A tryptophan, followed one helical turn later by a phenylalanine, marks this site on an ANR family transcriptional regulator from Enterobacterales. Around the pair lies a mostly helical surface of nonpolar and basic side chains. The binder was a 118-residue nanobody. All structures and effects on binding described here came from a predictive model, and none was measured in a laboratory.

Target: MNMLNRYSRNGQILRYQRAASLAIRFEINEQWIEANETWNYAARIAPQSRWQMFSRERAQKCKHRYKR

Starting nanobody, numbered sequentially along the chain: QVQLVESGGGLVQAGGSLRLSCAASGSTDSILYTGWYRQAPGKERELVAAIISGDGETYYADSVKGRFTISRDNAKNTVYLQMNSLKPEDTAVYYCAAADPDAARDYWGQGTQVTVSS

Predicted structure:
């Protein structure tokens, strides 16, 4: 995919993708605290603002799950 | 923009199998992952399987591990969920969703009903 072939920008994209994959793994295991923390980390390292916004929204959804 | 169409749901006896399909059309280049969610009546929608677009890595909820397999056919732009050893507890509406951080949204199919009779 184009994102994986551009090393300086793809380095940021790869790190983001790894963080998001870890967050998804936490979500599917219902580890909501860890998922929230990982999505917030993904948001901090996201390569562009739309990806930050996506990640923060996912983090917020996770936060609402672990207070139950 | 991405359109997702699920198919393959139905009524099956416990112990049986079903294969769900999620055909994607449109611009899929920025999809981060595709997931299968399910929602039983009165319950929240839960992610049960996911496949990562980049490396093809898969993740499963404990409740389905060893019974469900998610896979992708890039030539057909389709993600599958093979569901074996079905239990009445698997009864739900199953949705596929594609996460698109570049569009700052998820895309969802309309859902397909899976009913497992005892």

At the start, the nanobody's CDR1 and CDR2 lay along the target helix bearing A20, I24 and I28, while CDR3 met the target's W51 and F54. Each design mutated the nanobody and was compared with the baseline, the best design up to that point.

## Design 1: L32I

L32I, in CDR1, gave a predicted loss. Leucine had rested against the target's Q17 and A20, whereas isoleucine kept only A20. Branching nearer the backbone probably left it the wrong shape to reach Q17.

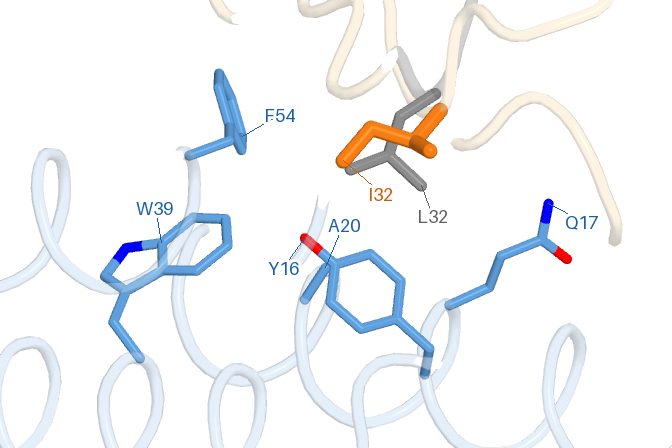
L32I beside the target's Q17 and A20, with the old side chain in gray, the new one in orange and target residues in blue. Throughout, dashed lines are the polar contacts of just the one model drawn; the description keeps to bonds found in a majority of the models.

## Design 2: P101E

A large predicted loss followed P101E in CDR3. Proline had nestled against the target's W51 and F54; with glutamate, the model could not place the nanobody reliably. Proline offers aromatic rings a nonpolar surface and stiffens its loop, and a flexible, charged residue probably did neither job.

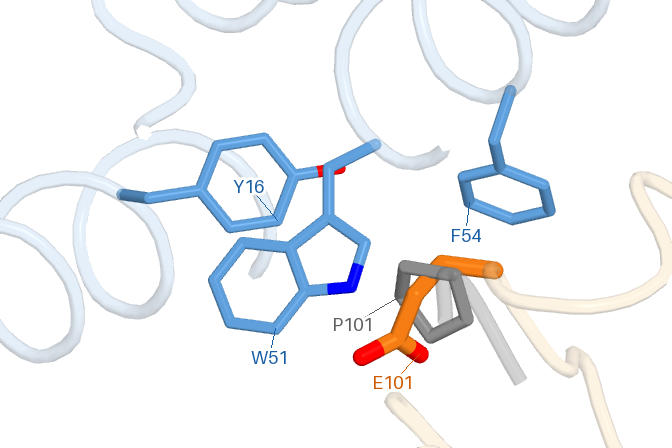
P101E with the target's Y16, W51 and F54.

## Design 3: D102L

D102L, also in CDR3, produced a large predicted loss. Aspartate had hydrogen-bonded to the target's Q48, with a backbone bond to R50. Leucine instead leaned on the target's Y16 and W51 and made a backbone bond to W51. The nanobody's A103 and A104 picked up contacts, but P101 parted from W51. The bulky, nonpolar residue seems to have reseated the loop unfavorably.

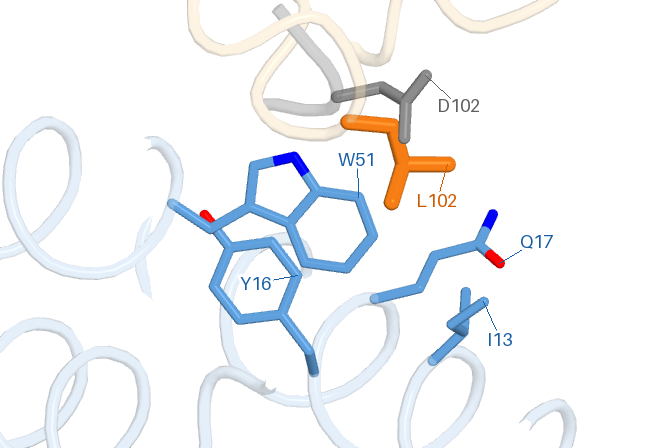
D102L near the target's Y16 and W51, with the old binder laid onto the new pose.

## Design 4: L32S

With L32S, the predicted loss was large. No dependable binding arrangement emerged to replace the one in which leucine touched the target's Q17 and A20. Serine was presumably too short and polar to cover that patch.

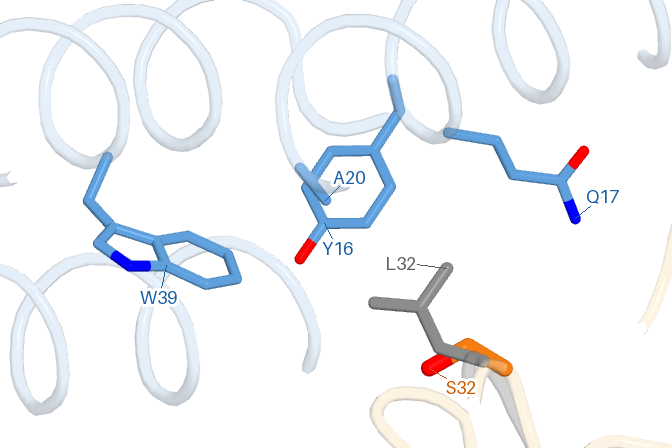
L32S near the target's Q17 and A20, with the variant laid onto the earlier design's pose.

## Design 5: Y33F

Y33F, in CDR1, brought a predicted gain and became the baseline. Phenylalanine preserved tyrosine's contacts with the target's I24 and R58 but gave up the hydrogen bond to R58, which now bonded to the nanobody's framework residue Y37. Removing the hydroxyl may have freed the arginine for a better-placed partner.

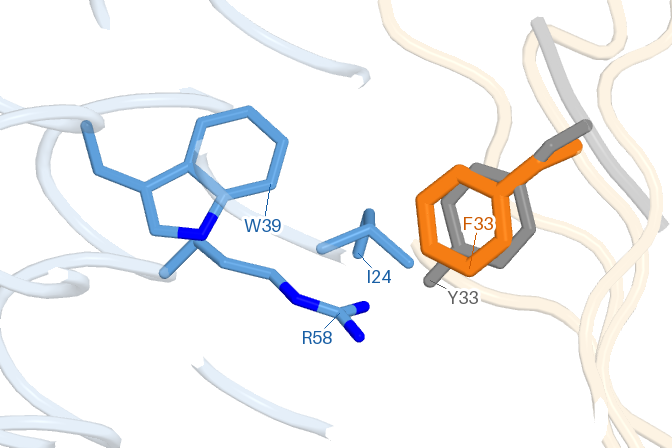
Y33F with the target's I24, W39 and R58.

## Design 6: A99G

A99G, in CDR3, yielded a predicted gain and joined Y33F in the baseline. Alanine had pressed against the target's F54, which glycine only grazed. Less contact does not itself explain a gain, but the missing methyl group may have eased crowding or let the loop settle.

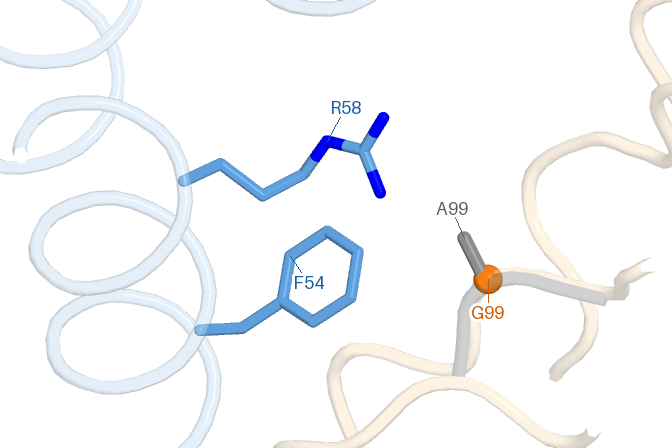
A99G with the target's F54 and R58.

## Design 7: A103S

The prediction was essentially unchanged by A103S, which was not kept. This CDR3 alanine had no lasting contact with the target, while serine made a backbone hydrogen bond to the target's R50. Such a bond does not require a serine side chain, and it brought no evident benefit.

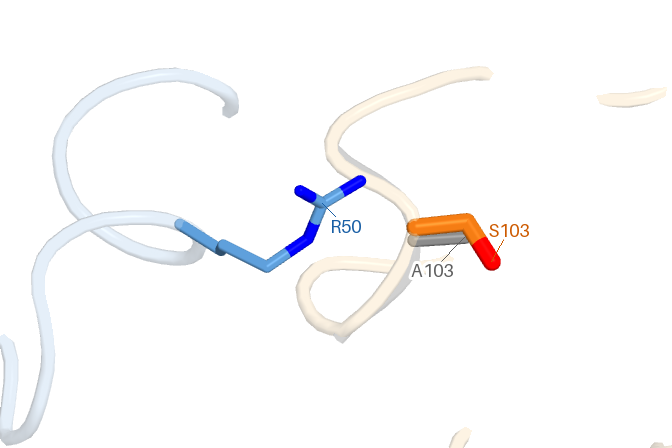
A103S with the target's R50.

## Design 8: D29S

D29S, in CDR1, was neutral in the prediction, and the baseline stood. Neither residue engaged the target steadily, so the charge here probably mattered little. The nanobody's A103 formed a backbone bond to the target's R50, showing that alanine could make it too.

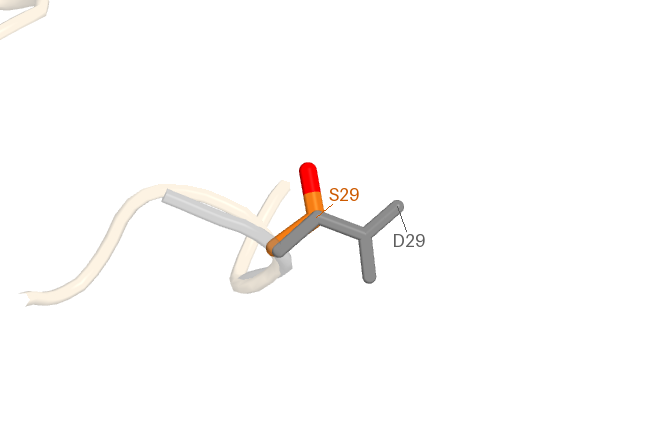
D29S, with no target residue close enough to be drawn.

## Design 9: D102S

D102S registered neither a predicted gain nor a loss and was set aside. In this baseline, aspartate hydrogen-bonded to the target's Q48 and W51 and, through the backbone, to R50. Serine simply rested against W51, while the nanobody's P101 and A103 made backbone bonds to W51 and R50, respectively. Taken with D102L, this suggests that a small polar residue mattered more than a negative charge.

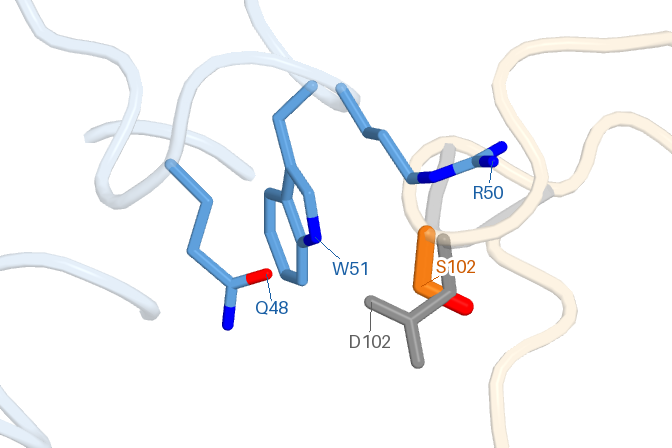
D102S with the target's Q48, R50 and W51.

## Design 10: F33W

F33W led to a large predicted loss. Tryptophan touched the target's I24 and R58 as phenylalanine had, but the neighboring nanobody residue L32 came away from the target's A20. The larger ring system probably crowded the interface and displaced CDR1.

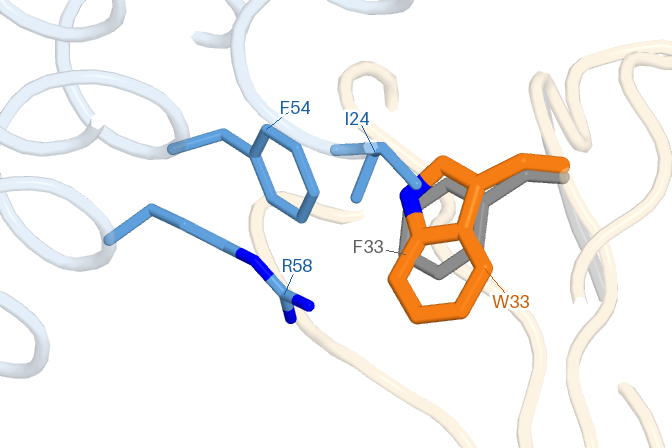
F33W with the target's I24, F54 and R58.

## Design 11: F33V

Predicted binding held level with F33V, and phenylalanine stayed. Valine retained the target's I24 but not R58, and the nanobody's L32 lost Q17 and A20. A new salt bridge between the nanobody's D106 and the target's K61 may have compensated. An aromatic ring was apparently optional at position 33.

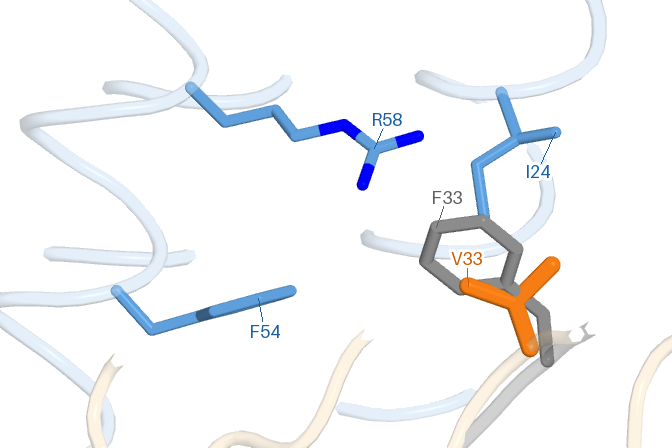
F33V with the target's I24, F54 and R58.

## Design 12: F33H

A predicted loss came with F33H. Histidine kept the contact with the target's I24 but lost R58, and the bond between the nanobody's Y37 and R58 disappeared, although A103 gained its backbone bond to R50. Since valine had also let go of R58 without penalty, histidine's polarity beside I24 is the likelier cause.

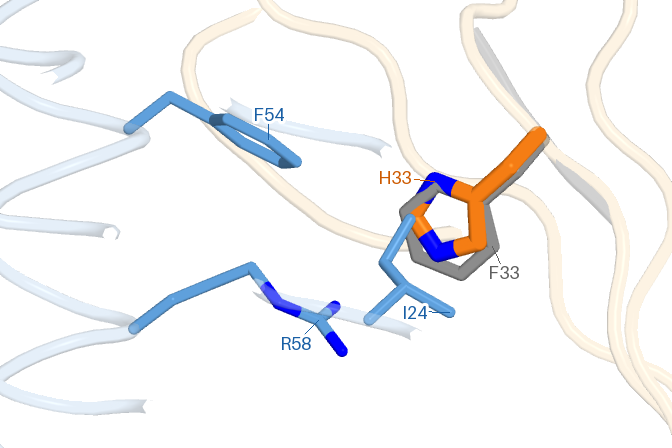
F33H with the target's I24, F54 and R58.

## Design 13: A104L

A104L, in CDR3, resulted in a predicted loss. Both side chains lay against the target's R50 and M53, so the contacts do not explain the difference. Alanine may already have filled the available space.

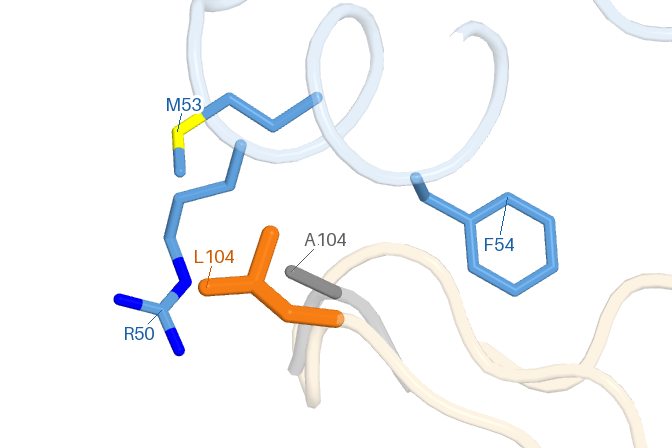
A104L with the target's R50, M53 and F54.

## Design 14: L32F

L32F made no appreciable predicted difference and was not adopted. Phenylalanine covered the target's Q17 and A20, as leucine had, and extended to S21. Farther off, the target's R65 exchanged its salt bridge with the nanobody's E44 for a backbone hydrogen bond with R45. Position 32 evidently had room for a ring.

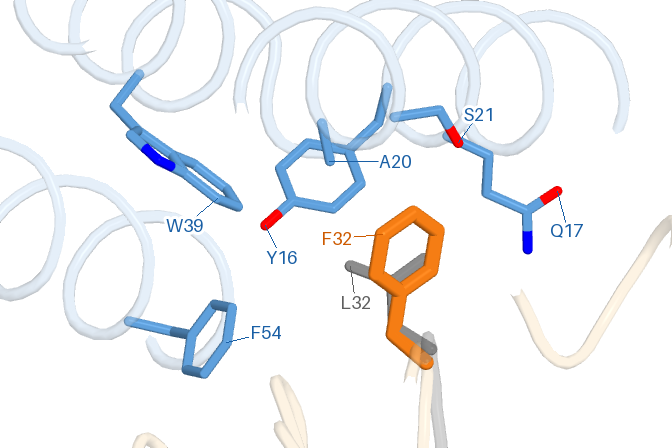
L32F with the target's Q17, A20 and S21.

## Design 15: D100H

For D100H, in CDR3, the model returned a large predicted loss. Aspartate had only brushed the target's F54, yet histidine left the nanobody without a trustworthy placement. So slight a contact cannot account for this; aspartate may have shaped the loop or complemented the site's positive charge.

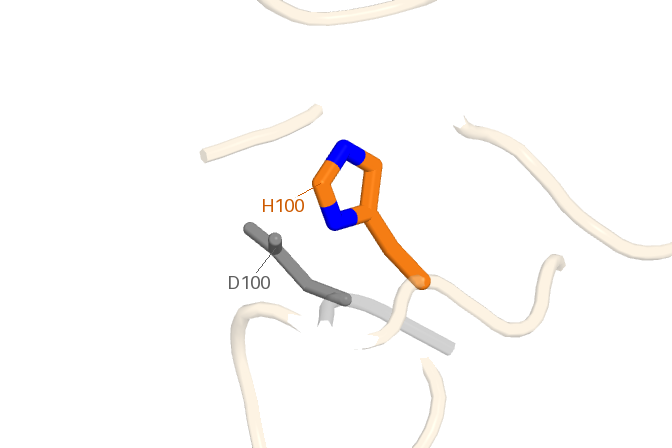
D100H, with no target residue close enough to be drawn.

## Design 16: G99L

G99L incurred a large predicted loss. Where glycine had skimmed the target's F54, leucine pushed against I24, F54 and R58, and the nanobody shifted. CDR1 found new contacts with the target's W51, I24 and I28, but L32 lost Q17, and both F33 and Y37 lost R58. The order of glycine, then alanine, then leucine suggests very little room here.

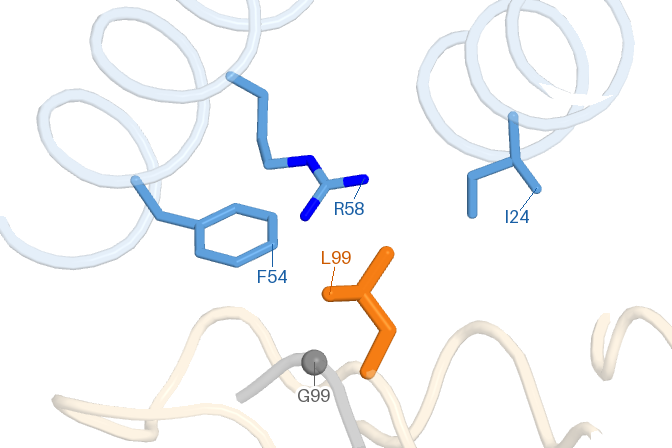
G99L with the target's I24, F54 and R58.

## Design 17: L32M

L32M left predicted binding about where it was, so leucine remained. Methionine kept the target's Q17 and traded A20 for Y16 and W51. The nanobody's F33 additionally reached the target's W39 and F54, and D106 paired with K61. Like leucine and phenylalanine, methionine is nonpolar and unbranched next to the backbone, which may be what this position required.

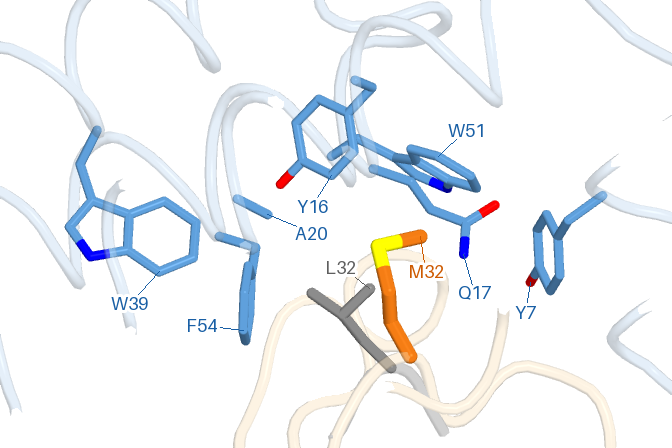
L32M with the target's Y16, Q17, A20 and W51.

## Design 18: Y59K

Y59K, in CDR2, matched the baseline in the prediction and did not replace it. Tyrosine had lain against the target's R25 and I28. Lysine kept these, added S21 and I24, and hydrogen-bonded to the side chain and backbone of S21, while the nanobody's E57 formed a salt bridge with R25. Bringing lysine's positive charge close to R25 may have offset these additions.

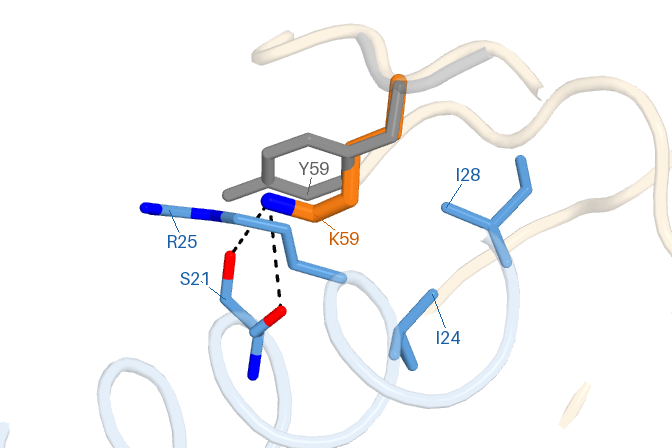
Y59K with the target's S21, I24, R25 and I28.

## What the target favors

The best design was Y33F/A99G, a large predicted gain over the start, with a confidently modelled interface.

Final nanobody: QVQLVESGGGLVQAGGSLRLSCAASGSTDSILFTGWYRQAPGKERELVAAIISGDGETYYADSVKGRFTISRDNAKNTVYLQMNSLKPEDTAVYYCAAGDPDAARDYWGQGTQVTVSS

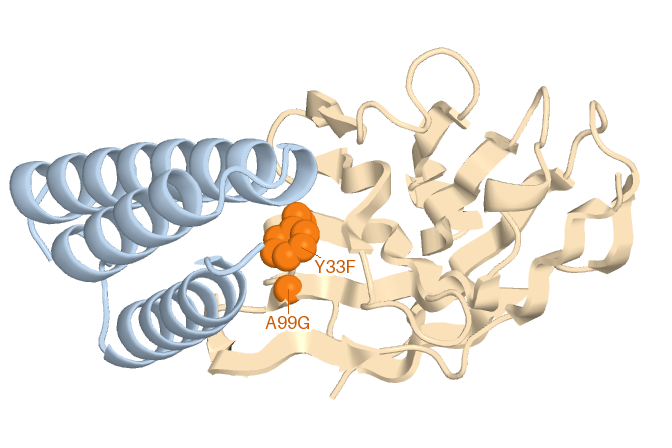
The final complex, with the target in pale blue, the nanobody in pale orange and the Y33F/A99G mutations as orange spheres.

Along the target's Q17 to I28 helix, the predictions favor nonpolar side chains of suitable shape. Nanobody position 32 accepted leucine, phenylalanine or methionine, but isoleucine and especially serine are best avoided. Position 33, facing the target's I24, preferred phenylalanine or valine to the more polar tyrosine and histidine or the bulky tryptophan. Position 59 accepted tyrosine or lysine.

Around the target's W51 and F54, the predictions favor a compact CDR3: glycine at 99, aspartate at 100, proline at 101, aspartate or serine at 102, and alanine at 104. Leucine at 99, 102 or 104, histidine at 100 and glutamate at 101 all brought predicted losses.

The final model also had the nanobody's Y37 and D106 holding the target's R58, E44 pairing with R65, and L47 and I52 touching I28 and S21, respectively, though these positions were never varied. Overall, added contacts were a poor guide to predicted binding, and both retained mutations made a side chain smaller.